# Editing a minibinder against ribonuclease VapC

The target is the bacterial ribonuclease VapC.

Target sequence: MDIFFDTTVLVAASEQSHPHHTQARRALLRVAAGQDKGFMSLHSSAEVYAALTRLPVQPRIHPVEAAHIVTDNILPYFEIVSLGKEDYLEALNTMRSGGWIGAKIYDALLLCCAARCAVERIYTFNLGDFRQLASAGLEEKICAP

Starting binder sequence: SLSDEELVEKLANQFIRMLEPGLIEHIREWARENGLSFEEALYKVVYQRMKYHPAVEVSDEIIRRIYERVLAYLRQ

In silico complex, binder last:
């Protein structure tokens, strides 16, 4: 299957203590094995690094380790999609039309990215936010792994 | 597909590439804080990164062999 992965799934797969680790890791293993074709926004690479280095785990994930996880264990297996000006303009329009505020704009950006990928599924653990922001054609693709 | 020996070598070299002085010191500090030898702390880090590796499934036996290579590298 062609599947878009949001940041929450990529983080969950990369940290064993995450409550959704097993489901997320299974989905990434399928991508790494070539059984599914994974898509991700290039912006998610920065978000995964930020999330990994802030996790309250022991031992803490060192910056060198977090960078390695992104560059060696995630990026090489995915089709990378970059955000452009048009994605930002569309996300801003979605946010103002719905009256939504705050960090929800980052979910709107990821959905704009996913919409361009012609994927069959959009994997996220932020189901409520993603479904709230998605158009009807995208909403039915949104699920947890 | 890789033999077990080829997989151990590949993953051990991957881990060794990230063993910068800052990471080594991080492991030493964590070992001290938790009453572990450096070798015990290193094993826990190697196990955590390999057992829950997002792109590869490896057995505990393979992880032990990876650890042995990483430890041998640090002792040279």

Every structure here is computed, and the binding outcomes are predictions drawn from those structures, not measurements.

Step 1. Q14V probably makes a worse binder, by prediction. Gln14, in the binder's first helix, rests against the target's His68, and with valine there the binder no longer docks convincingly. A short, branched side chain may lack the reach and polarity this site needs. The starting design remains the parent sequence.

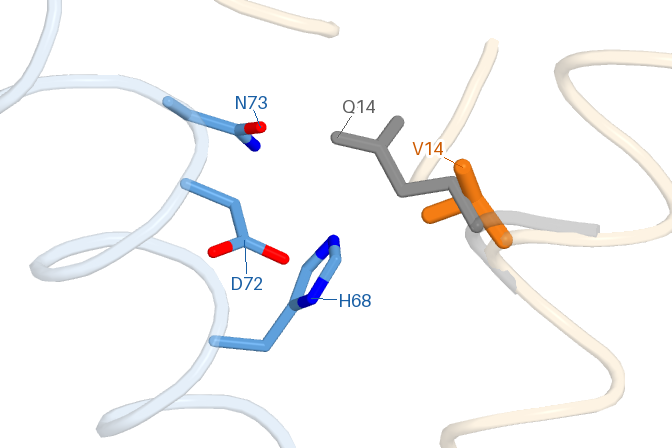
Q14V, with the old side chain in gray, the new one in orange, and target His68, Asp72 and Asn73 in blue. Dashes in these pictures mark polar contacts in a single prediction; the description keeps to bonds found in a majority of the models.

Step 2. Given W30I, we would expect essentially unaltered binding. Trp30, in the binder's second helix, lies against target Gln58 and Pro59 and hydrogen-bonds to the glutamine. Isoleucine keeps only the proline contact, but new contacts elsewhere may compensate, including a hydrogen bond from the binder's Gly22 backbone to target His62. The parent sequence keeps tryptophan.

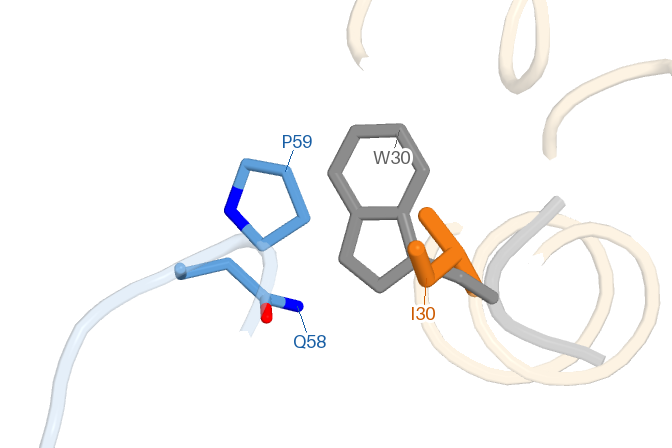
W30I beside target Gln58 and Pro59.

Step 3. For L23K, the prediction is worse binding. The binder's Leu23, also in the second helix, nestles against target His62 and Glu65. Lysine might seem a natural partner for that glutamate, yet the variant finds no reliable placement, which suggests the site needs leucine's nonpolar packing. The edit is dropped.

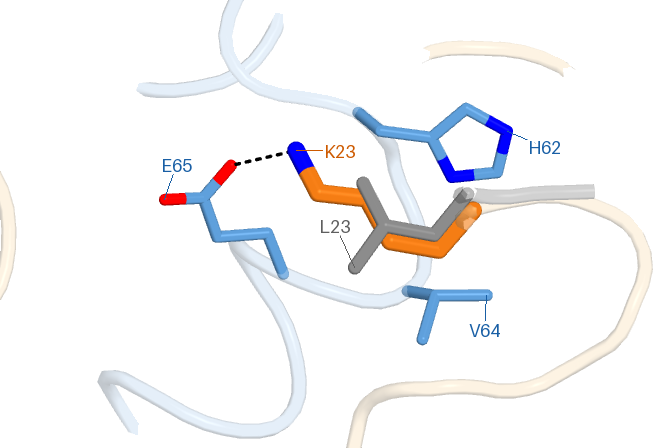
L23K with target His62, Val64 and Glu65.

Step 4. Variant R49Y, modelled against the target, shows a gain in affinity. Arg49, in the binder's third helix, forms a salt bridge with target Glu65. Tyrosine gives that up to lean on target Ile69 and hydrogen-bond to Asn73, and a ring tipped with a hydroxyl plausibly suits this mixed surface. Next door, binder Gln48 gains a hydrogen bond to the target's Pro59 backbone. R49Y enters the parent sequence.

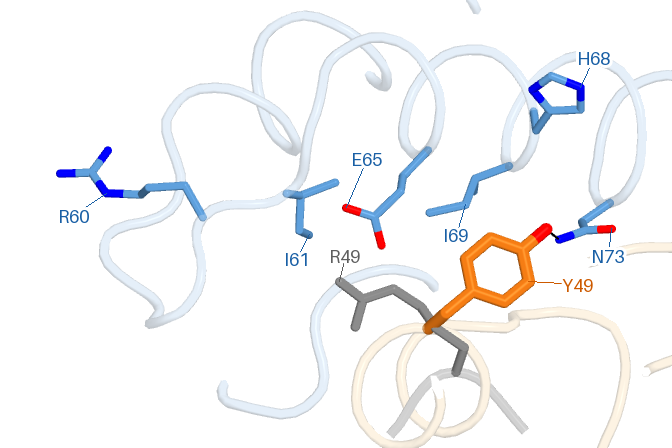
R49Y among target residues including Glu65, Ile69 and Asn73.

Step 5. The Y49A edit reduces predicted affinity for the target. Alanine makes no lasting contact, so both the packing against target Ile69 and the hydrogen bond to Asn73 go. This argues that tyrosine contributes something of its own, beyond removing the arginine, and it stays.

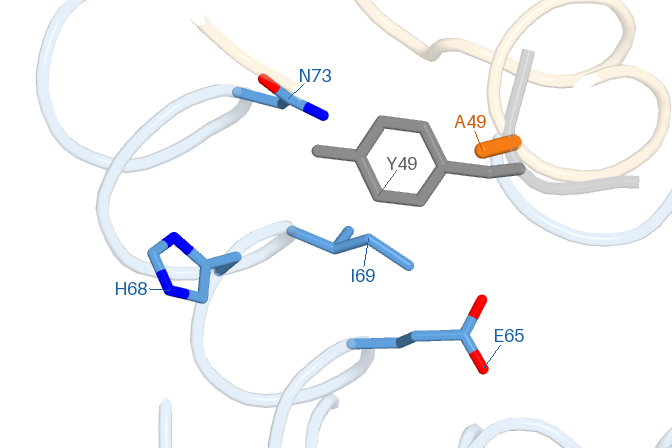
Y49A with target Glu65, His68, Ile69 and Asn73.

Step 6. Carrying E57R, the binder is expected to hold the target more weakly than the parent sequence does. Glu57, in the loop after the binder's third helix, touches target Leu29. Arginine instead brings a positive charge close to the target's Arg25, and repulsion is the likely cost. Glutamate is retained.

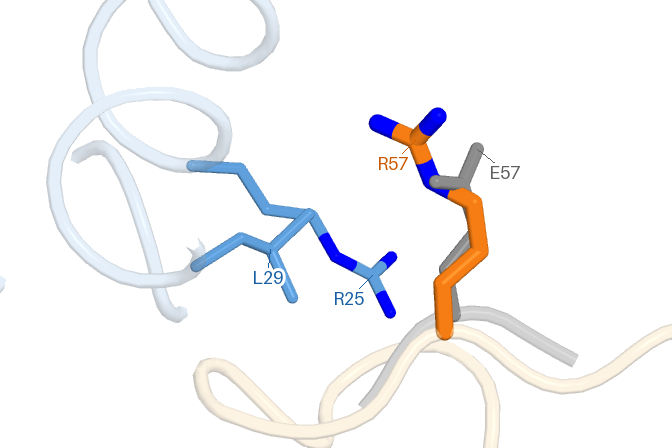
E57R near target Arg25 and Leu29.

Step 7. K44N is probably a neutral change in predicted binding. Lys44, in the binder's third helix, only grazes target Pro59, and asparagine has no persistent partner at all. There seems to be little to lose here, and the parent sequence is unchanged.

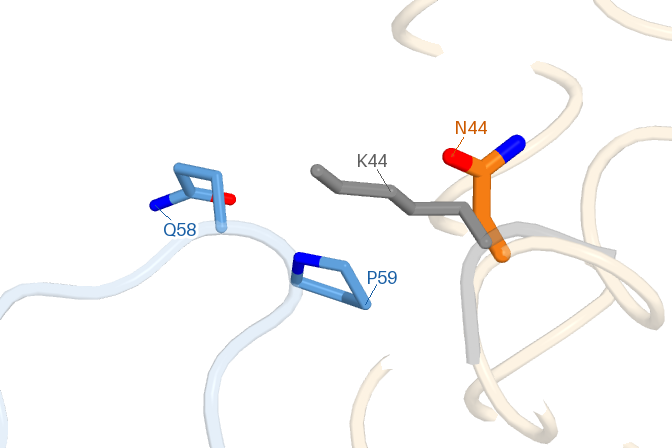
K44N near target Gln58 and Pro59.

Step 8. Given H26K, we would expect diminished binding. His26, in the binder's second helix, sits against target His62 and hydrogen-bonds to the backbone of target Arg60. Lysine preserves the packing but loses the bond, perhaps because a flexible chain positions its donor less precisely than a ring does. Histidine stays.

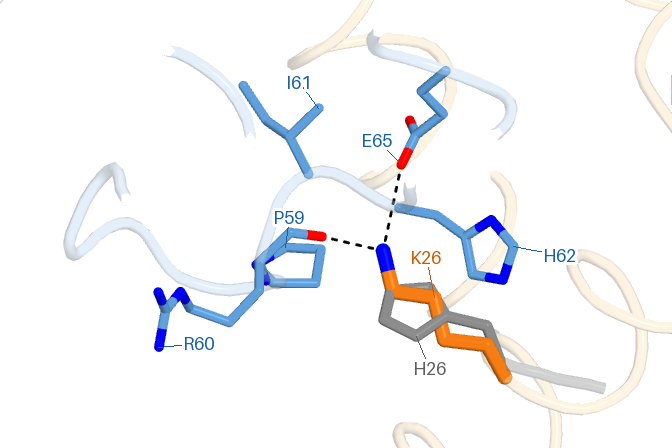
H26K with the target stretch from Pro59 to His62, and Glu65.

Step 9. For V56G, the computed call is worse. Binder loop residue 56 hydrogen-bonds to target Arg25 through its backbone, whether valine or glycine. The losses lie elsewhere: binder Ala55 and Glu57 leave target Tyr77 and Leu29, respectively, and binder Tyr49 loses its bond to target Asn73 while picking up Glu65. Glycine may loosen the loop enough to unsettle these contacts, and it is not kept.

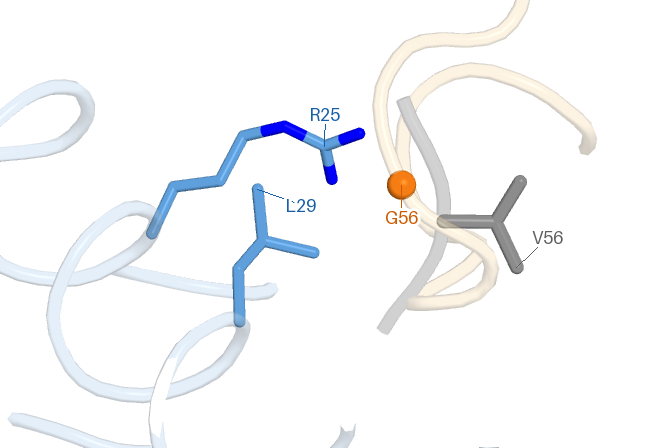
V56G beside target Arg25 and Leu29.

Step 10. Variant H53R shows a gain in computed affinity. His53, at the end of the binder's third helix, hydrogen-bonds to target Asn73 and, through its backbone, to Arg25. Arginine lies along target Ile61 and Ile69, hydrogen-bonds to the Ser14 backbone and forms a salt bridge with Glu15, while its own backbone bonds to Asn73. Its length seems to let it cross a nonpolar patch and reach polar partners beyond. A few other contacts lapse, but the backbones of binder Tyr52 and Pro54 take up target Arg25. H53R joins R49Y in the parent sequence.

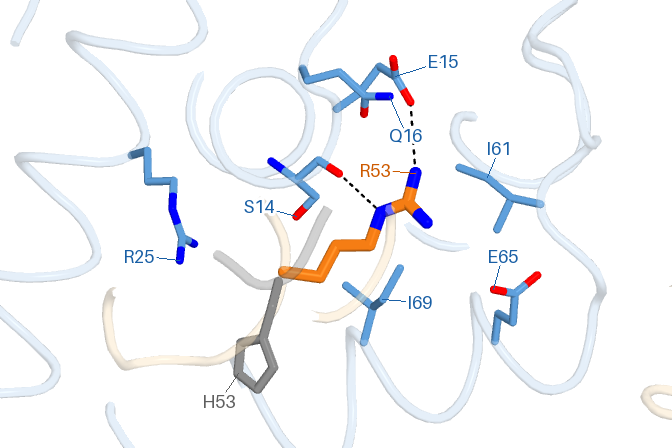
H53R among target residues including Ser14, Glu15, Arg25, Ile61 and Ile69.

Step 11. The Y49L edit sharply reduces predicted affinity. Leucine still meets target Ile69 and adds His68, but cannot make tyrosine's hydrogen bond to Asn73. Binder Gln14, which by now also bonds to that asparagine, lets go too, and binder Glu20 leaves target Val64. Nonpolar packing alone appears insufficient, and tyrosine remains.

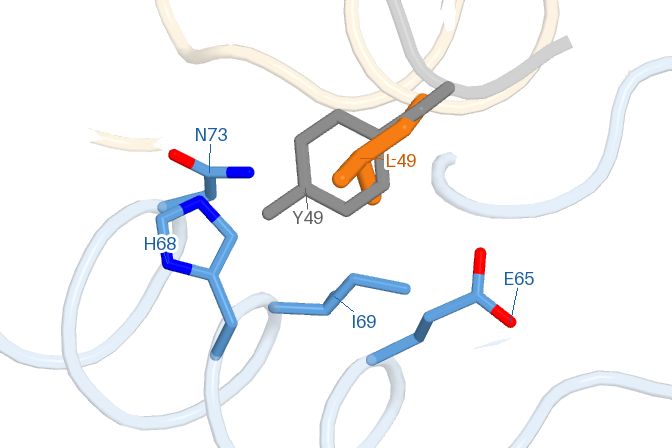
Y49L with target Glu65, His68, Ile69 and Asn73.

Step 12. Carrying K44Q, the binder roughly matches the parent sequence in modelled binding. Its Lys44 now rests on target Pro59, a contact glutamine gives up, while binder Tyr49 gains one with target Glu65. As with asparagine, losing the lysine seems to matter little. The edit is not carried forward.

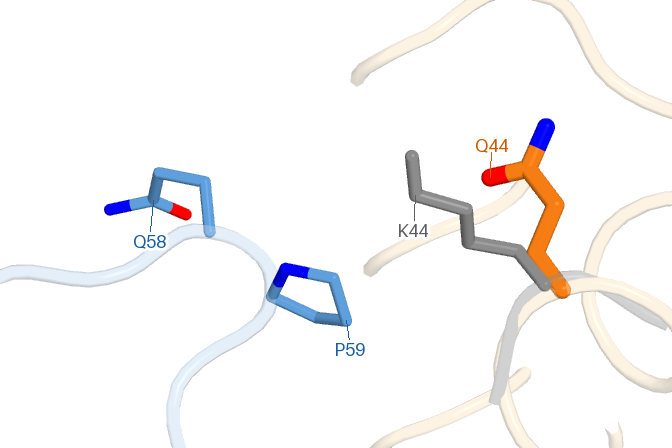
K44Q near target Gln58 and Pro59.

Step 13. E20W is predicted to make a worse binder. Glu20, in the loop between the binder's first two helices, lies against target Val64. Tryptophan offers more nonpolar surface yet never settles on the target. Binder Met18 and Tyr49 gain contact with target Glu65, but binder Gln14 loses its bond to target Asn73. The ring may be too bulky for this turn, and glutamate stays.

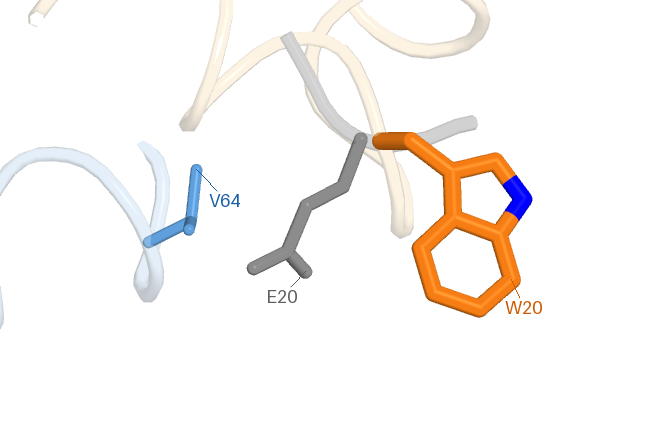
E20W near target Val64.

Step 14. With Q14F, we would expect weaker binding. Phenylalanine lies against target His68 and Asp72 but cannot replace glutamine's hydrogen bond to Asn73. Despite some added packing elsewhere, the backbone bonds from binder Arg53 to target Asn73 and from binder Val56 to target Arg25 also go. Taken with valine, this suggests that a slender polar side chain fits best, and the parent sequence keeps glutamine.

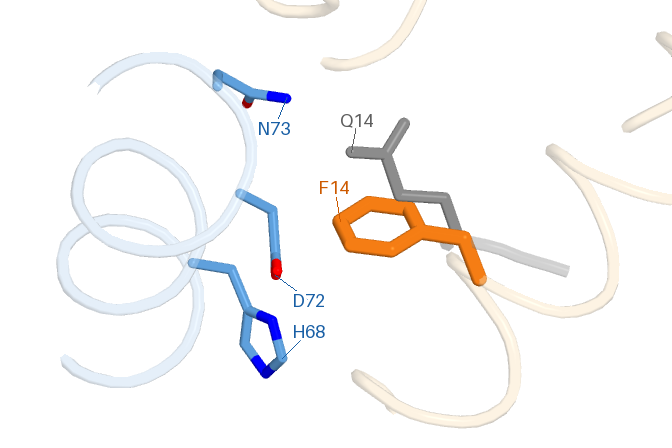
Q14F with target His68, Asp72 and Asn73.

Step 15. For M18L, the prediction is worse binding. Met18, in the binder's first helix, touches target Val64 and His68, and so does leucine. However, binder Gln14 and Tyr49 both lose their hydrogen bonds to target Asn73. The branched side chain may shift how the helices seat, enough to spoil those bonds. Methionine is retained.

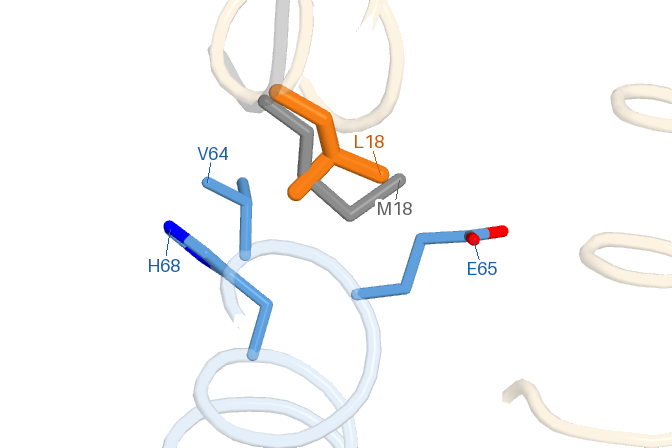
M18L beside target Val64, Glu65 and His68.

Step 16. Variant Y49M, modelled against the target, shows a loss in affinity. Methionine spreads over target Glu65, His68 and Ile69 without bonding to Asn73. As with leucine, binder Gln14 also releases that asparagine and binder Glu20 parts from target Val64. The pattern again points to tyrosine's combination of ring and hydroxyl, which the parent sequence keeps.

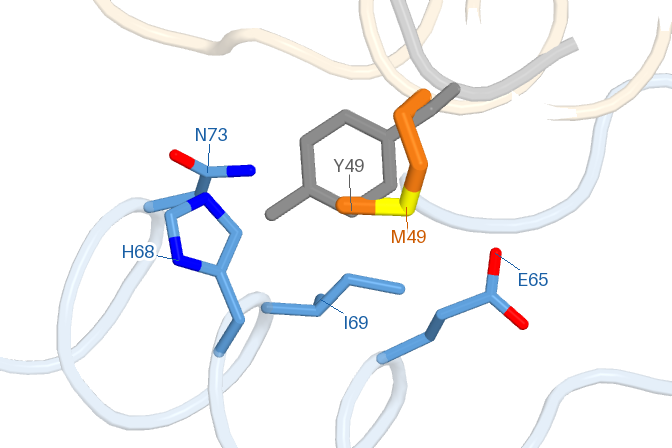
Y49M with target Glu65, His68, Ile69 and Asn73.

Step 17. The L23E edit greatly reduces expected affinity. Where leucine fits against target His62 and Glu65, glutamate leaves the binder without a credible docked arrangement. Either charge is thus disfavored here, and repulsion from the target's Glu65 may explain why the negative one costs so much. Leucine stays.

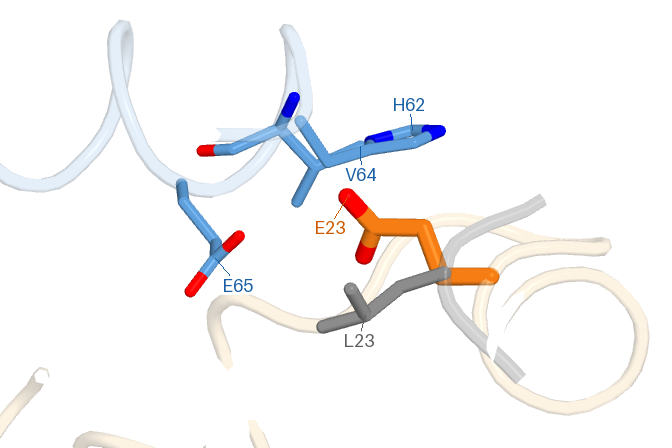
L23E laid onto the parent sequence's pose, with target His62, Val64 and Glu65.

Step 18. Carrying P54A, the binder is predicted to grip the target more strongly than the parent sequence does. This residue opens the loop after the binder's third helix, and its backbone bonds to target Arg25 both before and after. Binder Met18 and Tyr49 gain packing with target Glu65, and binder Arg53 with target Ser14, while binder Met18 leaves target Val64 and binder Leu23 leaves target Glu65. Removing proline's constraint may let the interface reseat, though the contacts do not clearly explain the gain. P54A is carried forward.

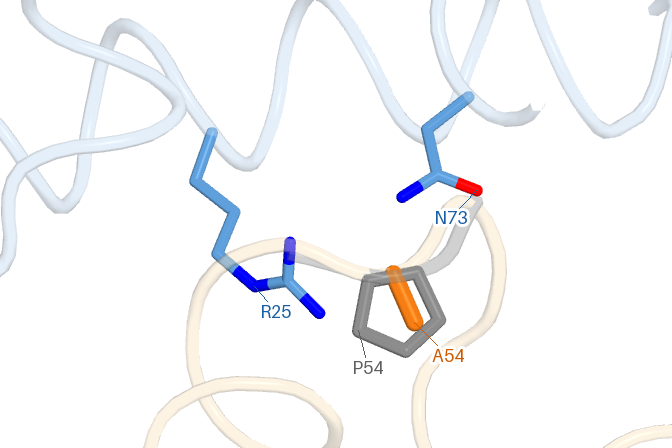
P54A with target Arg25 and Asn73.

Step 19. E20W, made on this new parent sequence, probably gives a worse binder in the predictions. Tryptophan only brushes target Val64, where glutamate sits against it, and binder Val56 loses its backbone bond to target Arg25. The extra bulk again seems to find no useful place, and the edit is dropped.

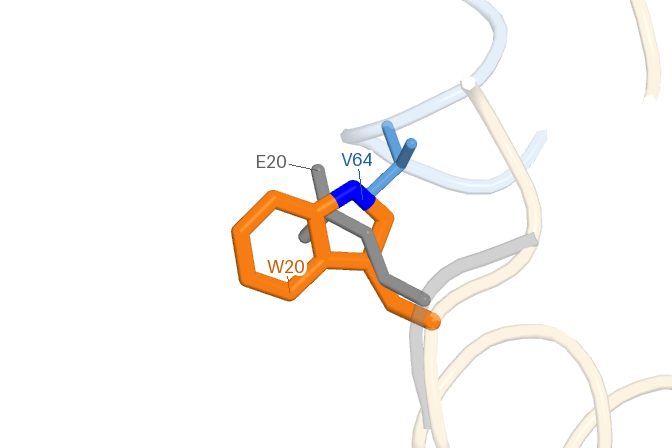
E20W in the updated parent sequence, near target Val64.

The best design overall is R49Y/H53R/P54A, which is predicted to bind far better than the starting design and has a confidently modelled interface.

Final binder sequence: SLSDEELVEKLANQFIRMLEPGLIEHIREWARENGLSFEEALYKVVYQYMKYRAAVEVSDEIIRRIYERVLAYLRQ

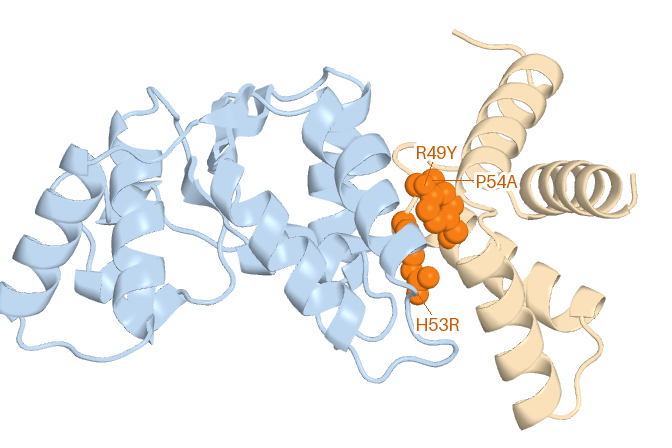
The final complex, with the target in pale blue, the binder in pale orange, and the side chains of R49Y/H53R/P54A as orange spheres.

The predictions favor a binder that covers the target's Ile61 and Ile69 while satisfying the polar groups around them, especially Asn73. At binder position 49 that means tyrosine, which packs and hydrogen-bonds at once. At 53 it means arginine, which spans both isoleucines, reaches the target's Ser14 backbone and, in the final complex, makes its salt bridge with target Glu65. Binder Gln14 supplies another bond to target Asn73, apparently helped by an unbranched methionine at binder position 18.

On one flank, the favored binder brings nonpolar Leu23 against target His62 and uses His26 to bond to the target backbone. On the other, it holds target Arg25 through the backbones of its Lys51, Tyr52, Ala54 and Val56, with alanine preferred to proline at 54. Binder positions 30 and 44 tolerate the replacements tried.

The predictions argue against a charge at binder position 23, tryptophan at 20, glycine at 56, and a positive side chain at 57 beside the target's Arg25. Most consistently, they disfavor trading the hydrogen-bonding side chains at 14 and 49 for purely nonpolar ones, even when the replacement touches more of the target.